# Designing a minibinder against a Bacteroidota bacteriocin-protection protein

The target is a bacteriocin-protection protein from Bacteroidota, or possibly one domain of it. Its site is mostly helical, combining a stretch around Ala19 and Trp23, a surface running from Ser58 to Lys82, and the loop from Leu93 to Ser96.

Target sequence: MEEGGMQTAGLQAIARAKAEGLWDFMEDVDNLVIPEDLAQALAGNQEARLFFEGINASSKRFVLRWIKLAKTAETRQSRIEKIVALSAEGKKLPGS

Starting binder, 81 residues: SKREDLKDLVEFLQSISALIAVIAELKPYQKKRIKRLYKENIEHIAGIRKLAKELGLDEFFDDLNKAKAKAIAGYEAVQAQ

Structure prediction before any mutation:
Amino acid sequence: MEEGGMQTAGLQAIARAKAEGLWDFMEDVDNLVIPEDLAQALAGNQEARLFFEGINASSKRFVLRWIKLAKTAETRQSRIEKIVALSAEGKKLPGS
Amino acid sequence: SKREDLKDLVEFLQSISALIAVIAELKPYQKKRIKRLYKENIEHIAGIRKLAKELGLDEFFDDLNKAKAKAIAGYEAVQAQ
């Protein structure tokens, strides 16, 4: 239950503010907008680009959310590299 | 490693599950969007659970089962509105 004290209530308020802000920023994901860094990485590998462009909307949104929610630029780049490698092999991100 | 890659995806799915629940609480009027998010989340959780089973990685089953049950309940609640 959330009633563990003032810190617990404060953490829930922060999570709700983040979720509302993230949803506002997630409009690009909803609309399948490919961020520039992912687009550049895919452009460098035509097989990966063609595969990624051909997967369904739900699979694309899964990938775009995964990349967007990376906590650091280093993690974000690692996730982009994994997508390009998988797509070059004709494989979707597991679960997508 | 395959275990670490799977752990990363499970943690990501838990984050998404939590975010959908908060948004459904704060913005219940976005029914079509929220239903799509729950449906996609359920499908992705099922896919990752299947992979965990194939890899023999039992340690993720409880978290995935809880996330799926919560997403199903959320989807059904929005559908009933």

All structures and effects on binding here are computed estimates, not measurements. Each mutant is compared with the template, the best design up to that point, and replaced residues are always the binder's.

## Helix 1 and the target's Ala19 region

The first mutant has isoleucine in place of Leu19, which touches target Leu22, and leucine in place of Val22, which grazes target Ala19. With both, the binder is predicted to hold the target more firmly, and it becomes the template. Ile19 additionally reaches target Leu69, while the new leucine rests against Ala19. Fuller hydrophobic packing probably helps, though neither replacement can be credited alone.

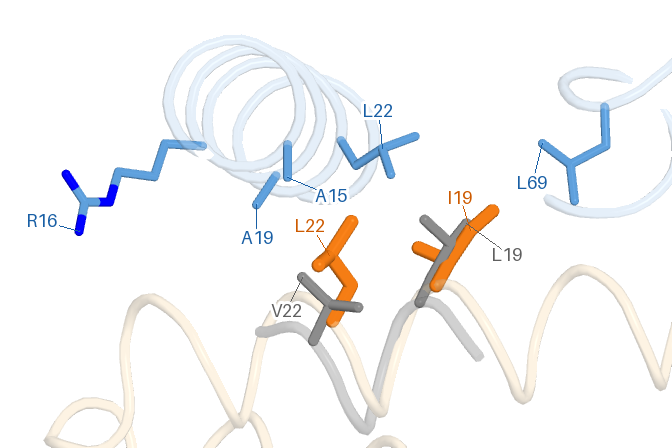
Isoleucine in place of Leu19 and leucine in place of Val22, near target Ala19, Leu22 and Leu69, with old side chains gray, new ones orange and target residues blue. The close-ups each come from a single predicted structure, whose polar contacts are dashed; the text counts only contacts that most of the models share.

Next come phenylalanine in place of Leu26, which lies against target Arg16 and Ala19, and asparagine in place of Glu40, which contacts target Ser58 and forms salt bridges with Arg61 and Arg65. Engineered into the template, they loosen predicted binding. Phe26 keeps only Ala19, and uncharged Asn40 loses the bridges, plausibly the greater cost.

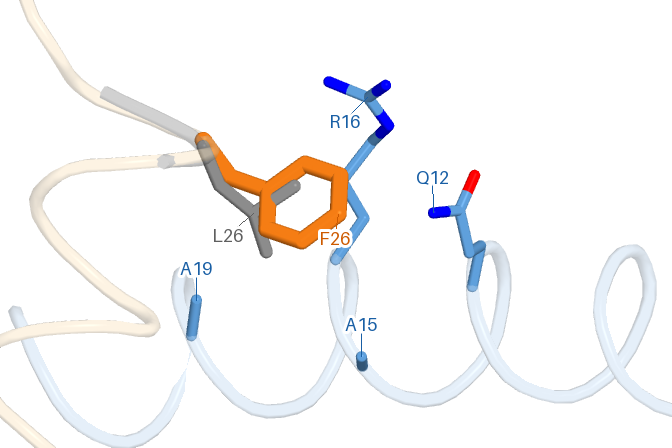
Phenylalanine in place of Leu26, with target Gln12, Ala15, Arg16 and Ala19.

Histidine in place of Asp8, which hydrogen-bonds to target Trp66 and pairs with Arg79, accompanies arginine in place of binder Leu22, the contact for target Ala19. The computed effect on binding is a reduction. His8 finds no stable partner, and Arg22 meets target Ile14 and Trp23 but brings its charge near Lys18. Lost attraction and added repulsion may both contribute.

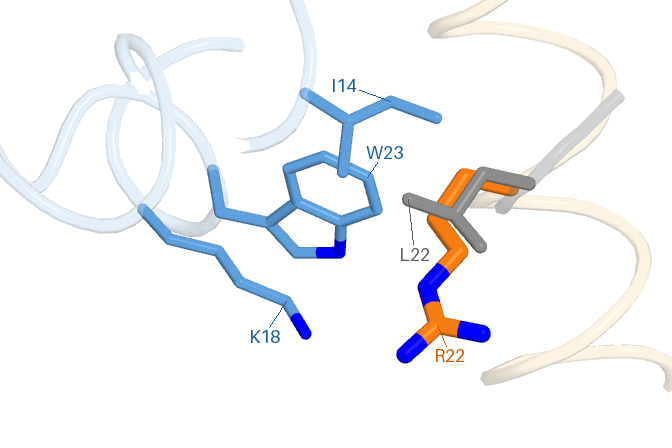
Arginine in place of Leu22, with target Ile14, Lys18 and Trp23, and the old binder overlaid on the new pose.

Another mutant carries valine in place of Ile23, which touches target Trp23, and aspartate in place of Glu43, which brushes target Ser58. The binder is expected to hold about as firmly, and the template stands. Val23 still reaches Trp23 and Asp43 remains peripheral, so shortening them apparently sacrifices little.

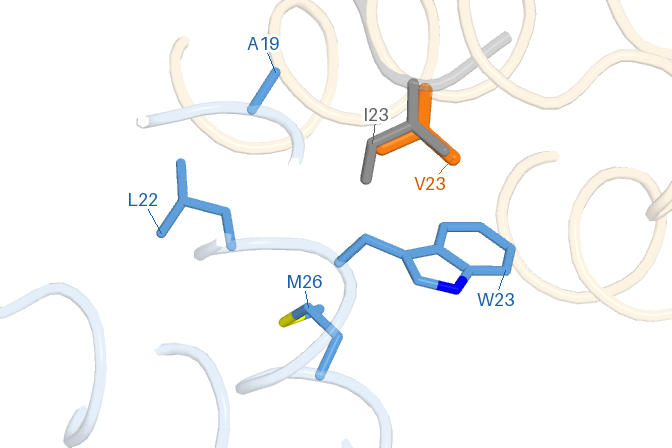
Valine in place of Ile23, with target Ala19, Leu22, Trp23 and Met26.

Alanine in place of Leu13, which rests on target Phe62, is paired with glutamine in place of binder Leu22, beside target Ala19. Together they loosen modelled binding. Ala13 falls short of Phe62, and polar Gln22 lies against target Leu22. Both probably weaken the hydrophobic seal.

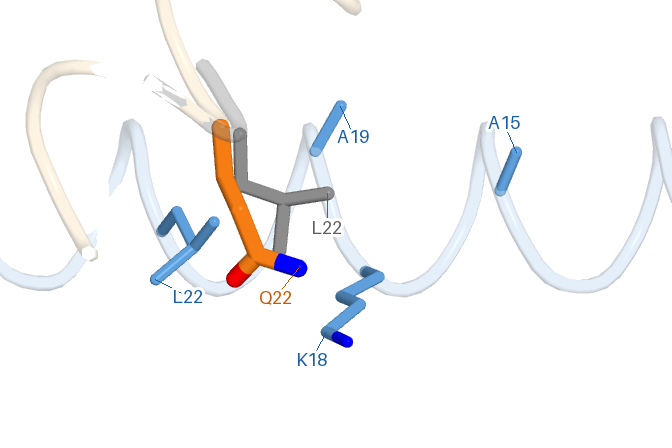
Glutamine in place of Leu22, with target Ala15, Lys18, Ala19 and Leu22.

## The binder's connecting loop

Isoleucine in place of Lys27, salt-bridged to target Glu20, comes with tyrosine in place of Arg36, which pairs with target Asp30 but sits near the like charge of Arg61. The predicted effect is roughly neutral, and neither is kept. Ile27 contacts target Arg16, Ala19, Glu20 and Trp23, while Tyr36 hydrogen-bonds to Arg61. These gains may offset the lost bridges.

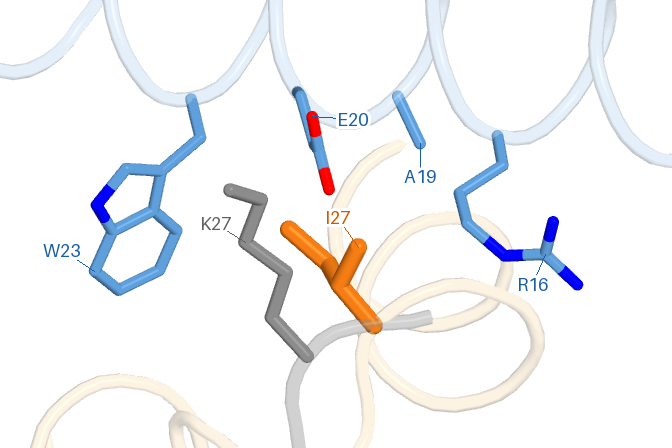
Isoleucine in place of Lys27, with target Arg16, Ala19, Glu20 and Trp23.

The next mutant has glycine in place of Leu26, giving up a side chain that touches target Arg16 and Ala19, and histidine in place of Lys27, the partner of target Glu20. The binder is predicted to hold more firmly and becomes the template. Both new residues only skim the target, so their own contacts do not explain this. Elsewhere, binder Leu9, Ile34 and Leu37 gain target Pro94, Trp23 and Arg65, respectively, suggesting that the helices settle better.

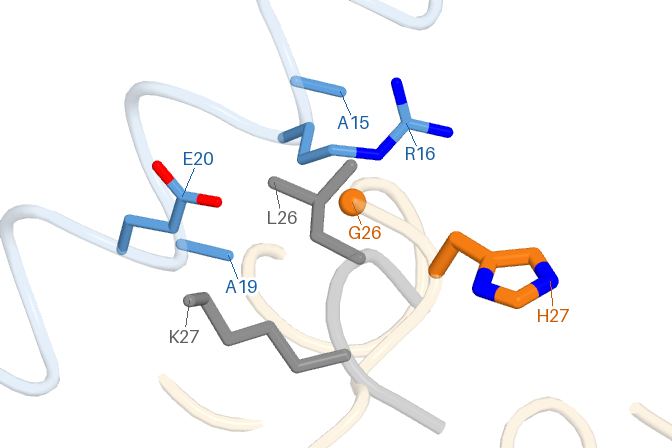
Glycine in place of Leu26 and histidine in place of Lys27, with target Ala15, Arg16, Ala19 and Glu20.

## The aromatic residues and their charged borders

Serine in place of Phe12, which nestles among target Phe62, Arg65, Trp66 and Leu69, is combined with proline in place of binder Leu22, now touching target Leu22. Built into the template, they loosen predicted binding. Ser12 hardly reaches the patch that the ring filled. Pro22 keeps its contact, but proline lacks a backbone amide hydrogen and may strain the helix.

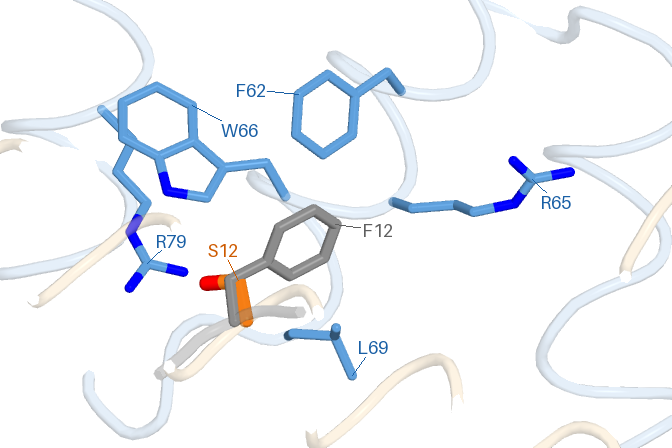
Serine in place of Phe12, with target Phe62, Arg65, Trp66, Leu69 and Arg79.

Binder Arg33 lies against target Trp23, hydrogen-bonds to its backbone and pairs with Asp30. Glutamine in place of Arg33 is tried with tyrosine in place of Glu40, the partner of target Arg61 and Arg65. The computed effect is a large reduction in binding. Gln33 keeps the Trp23 interactions and hydrogen-bonds to Asp30, whereas Tyr40 touches Ser58 and Arg61 without balancing either arginine's charge. Position 40 is the likelier cause.

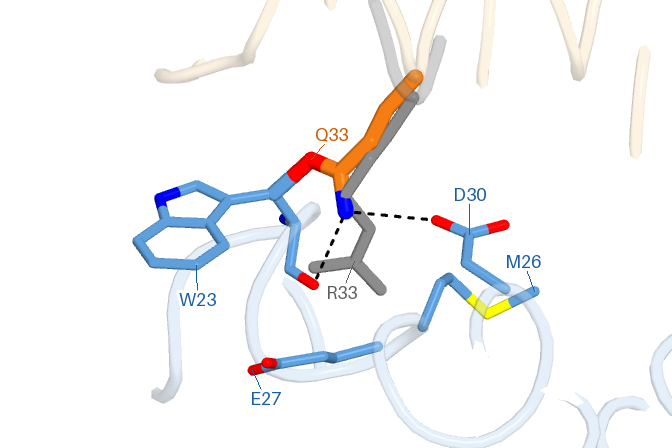
Glutamine in place of Arg33, with target Trp23, Met26, Glu27 and Asp30.

Leucine in place of Ser15, which grazes target Leu69, joins tryptophan in place of Ile23, which contacts target Ala19 and Trp23. The modelled binder holds about as firmly, so the template remains. Leu15 settles against Leu69, and the tryptophan adds target Leu22, Met26 and a hydrogen bond to the Ala19 backbone. However, binder Ile16 and Leu22 lose contacts, so the bulk may merely redistribute packing.

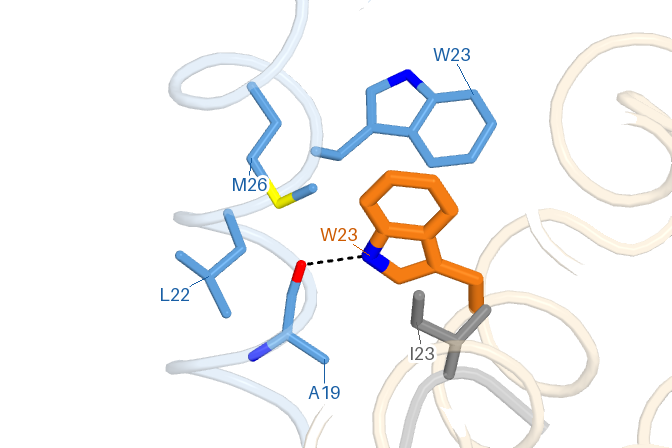
Tryptophan in place of Ile23, with target Ala19, Leu22, Trp23 and Met26.

Leucine in place of Gly26, which skims target Ala15, Arg16 and Ala19, comes with methionine in place of Ile34, which touches target Trp23. The pair loosens predicted binding. Leu26 contacts Ala19 and Met34 keeps Trp23, but the contacts that binder Leu9 and Leu37 gained alongside glycine disappear. This fits a preference for glycine at 26, although the methionine may share responsibility.

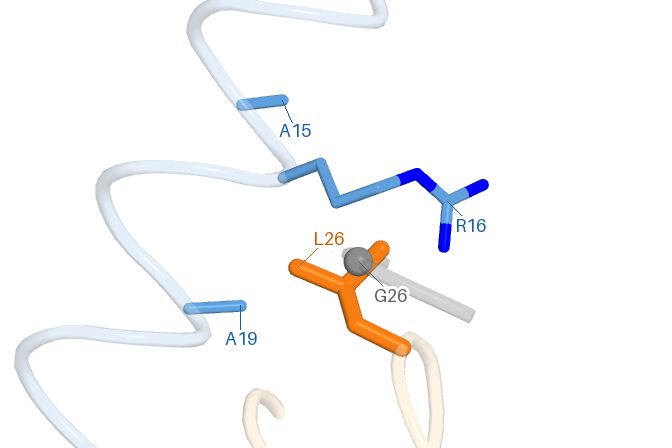
Leucine in place of Gly26, with target Ala15, Arg16 and Ala19.

Valine in place of Ile16, which touches target Arg65 and Leu69, accompanies serine in place of Leu37, which spans target Trp23 and Arg65. The expected effect is about neutral, and neither is carried forward. Val16 keeps only Arg65, and Ser37 makes little contact. Binder His27 now rests against target Ala19, Glu20 and Trp23, perhaps compensating.

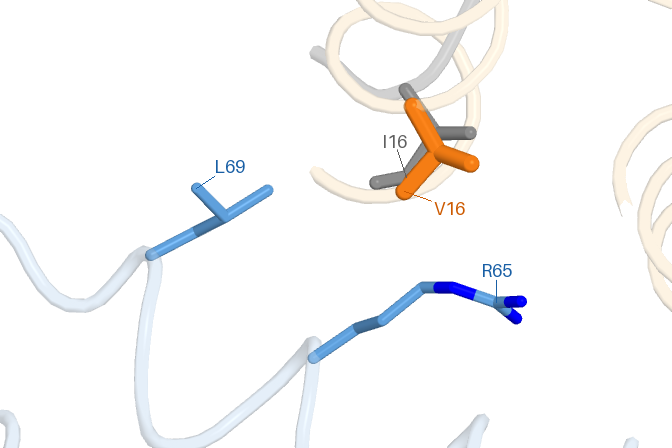
Valine in place of Ile16, with target Arg65 and Leu69.

Leucine in place of Glu25, which brushes target Ala15, is paired with glutamate in place of Arg33, the partner of target Trp23 and Asp30. The binder is predicted to hold less firmly. Leu25 stays marginal, while Glu33 loses Trp23 and sets a negative charge beside Asp30. Binder Ile23 and Ile34 also leave Trp23, so the charge reversal probably unsettles this whole area.

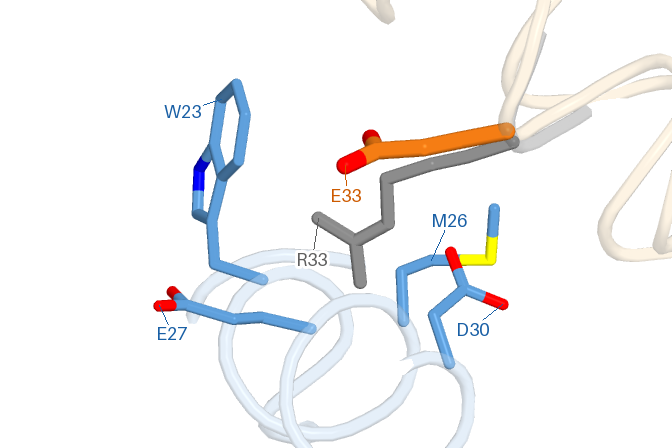
Glutamate in place of Arg33, with target Trp23, Met26, Glu27 and Asp30.

## Helix 2 and the end of helix 1

Phenylalanine in place of Tyr29, which touches target Glu20, comes with valine in place of Glu40, bridged to target Arg61 and Arg65. Introduced into the template, they greatly loosen predicted binding. Phe29 shifts to target Trp23, and Val40 only grazes Arg65. Losing the carboxylate seems more consequential than losing the tyrosine hydroxyl.

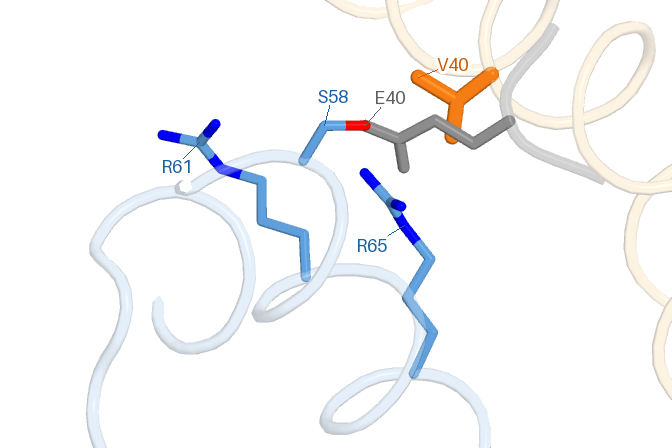
Valine in place of Glu40, with target Ser58, Arg61 and Arg65.

Glutamate in place of Gly26, close to target Ala15, Arg16 and Ala19, is combined with tyrosine in place of Glu40, again at the target's arginine pair. The computed effect is a large reduction in binding. The complex has no reliable modelled arrangement, so contacts cannot explain it, but the result agrees with the other replacements of Glu40 and Gly26.

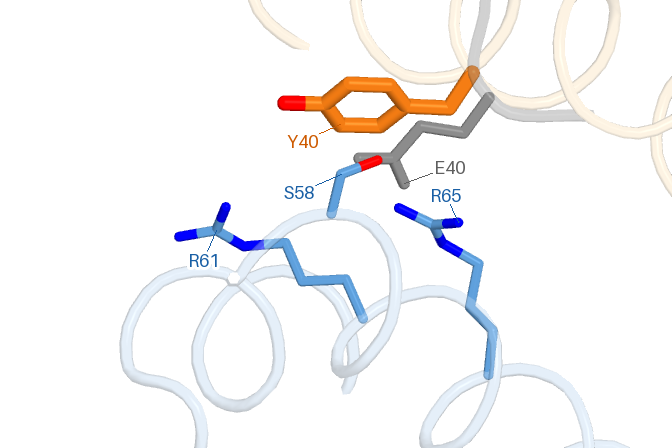
Tyrosine in place of Glu40, with target Ser58, Arg61 and Arg65.

Methionine in place of Leu13, against target Phe62, accompanies phenylalanine in place of Glu25, at the fringe near target Ala15. The binder is expected to hold about as firmly, leaving the template unchanged. Met13 preserves the Phe62 contact that alanine lost. Phe25 lies against target Gln12 and Ala15, apparently adding little.

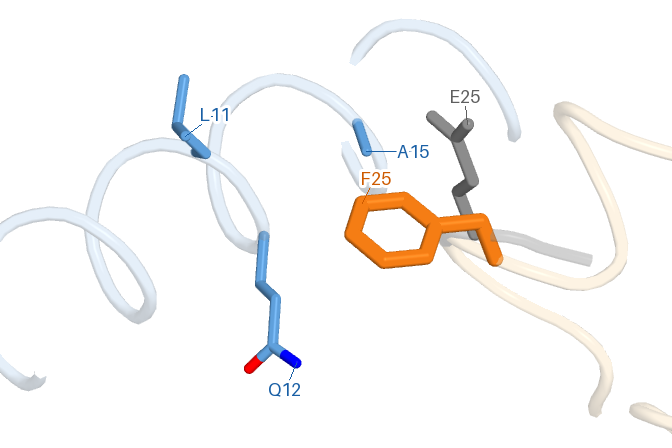
Phenylalanine in place of Glu25, with target Leu11, Gln12 and Ala15.

## What the target wants from a binder

The best design carries Ile19, Leu22, Gly26 and His27. It is predicted to bind far better than the starting binder, with a confidently modelled interface.

Final sequence: SKREDLKDLVEFLQSISAIIALIAEGHPYQKKRIKRLYKENIEHIAGIRKLAKELGLDEFFDDLNKAKAKAIAGYEAVQAQ

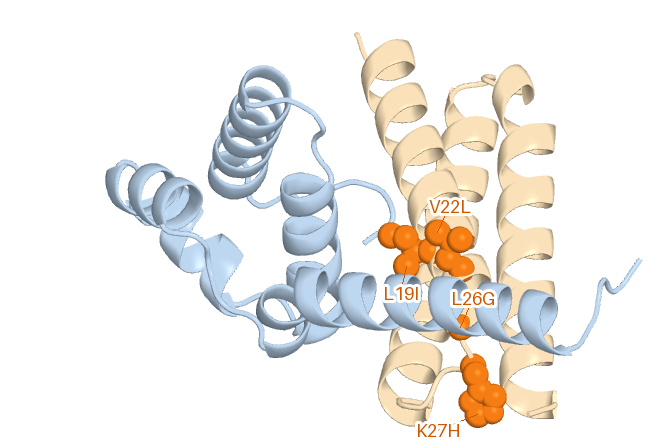
The final complex, with the target pale blue, the binder pale orange and side chains that differ from the start as orange spheres.

Because replacements came in pairs, preferences at single positions are inferences. Most consistently, the predictions favor glutamate at binder position 40, facing target Arg61 and Arg65: every mutant with asparagine, tyrosine or valine there fares worse, usually much worse. They also favor Arg33 beside target Trp23 and Asp30, and Asp8 beside target Trp66 and Arg79.

The favored hydrophobic face has Phe12 in the target's Phe62, Trp66 and Leu69 patch, leucine or methionine at 13, and aliphatic residues at 19 and 22. Binder Asp5 pairs with target Lys82, and Leu9, His44, Ile48 and Leu51 meet the target's terminal loop, but these positions remain untested.

Glycine looks preferable at binder position 26, while 23 accepts hydrophobic side chains of very different sizes without predicted gain. The predictions argue against removing the charge at 40, reversing it at 33, shrinking 12 or 13, and putting arginine, glutamine or proline at 22.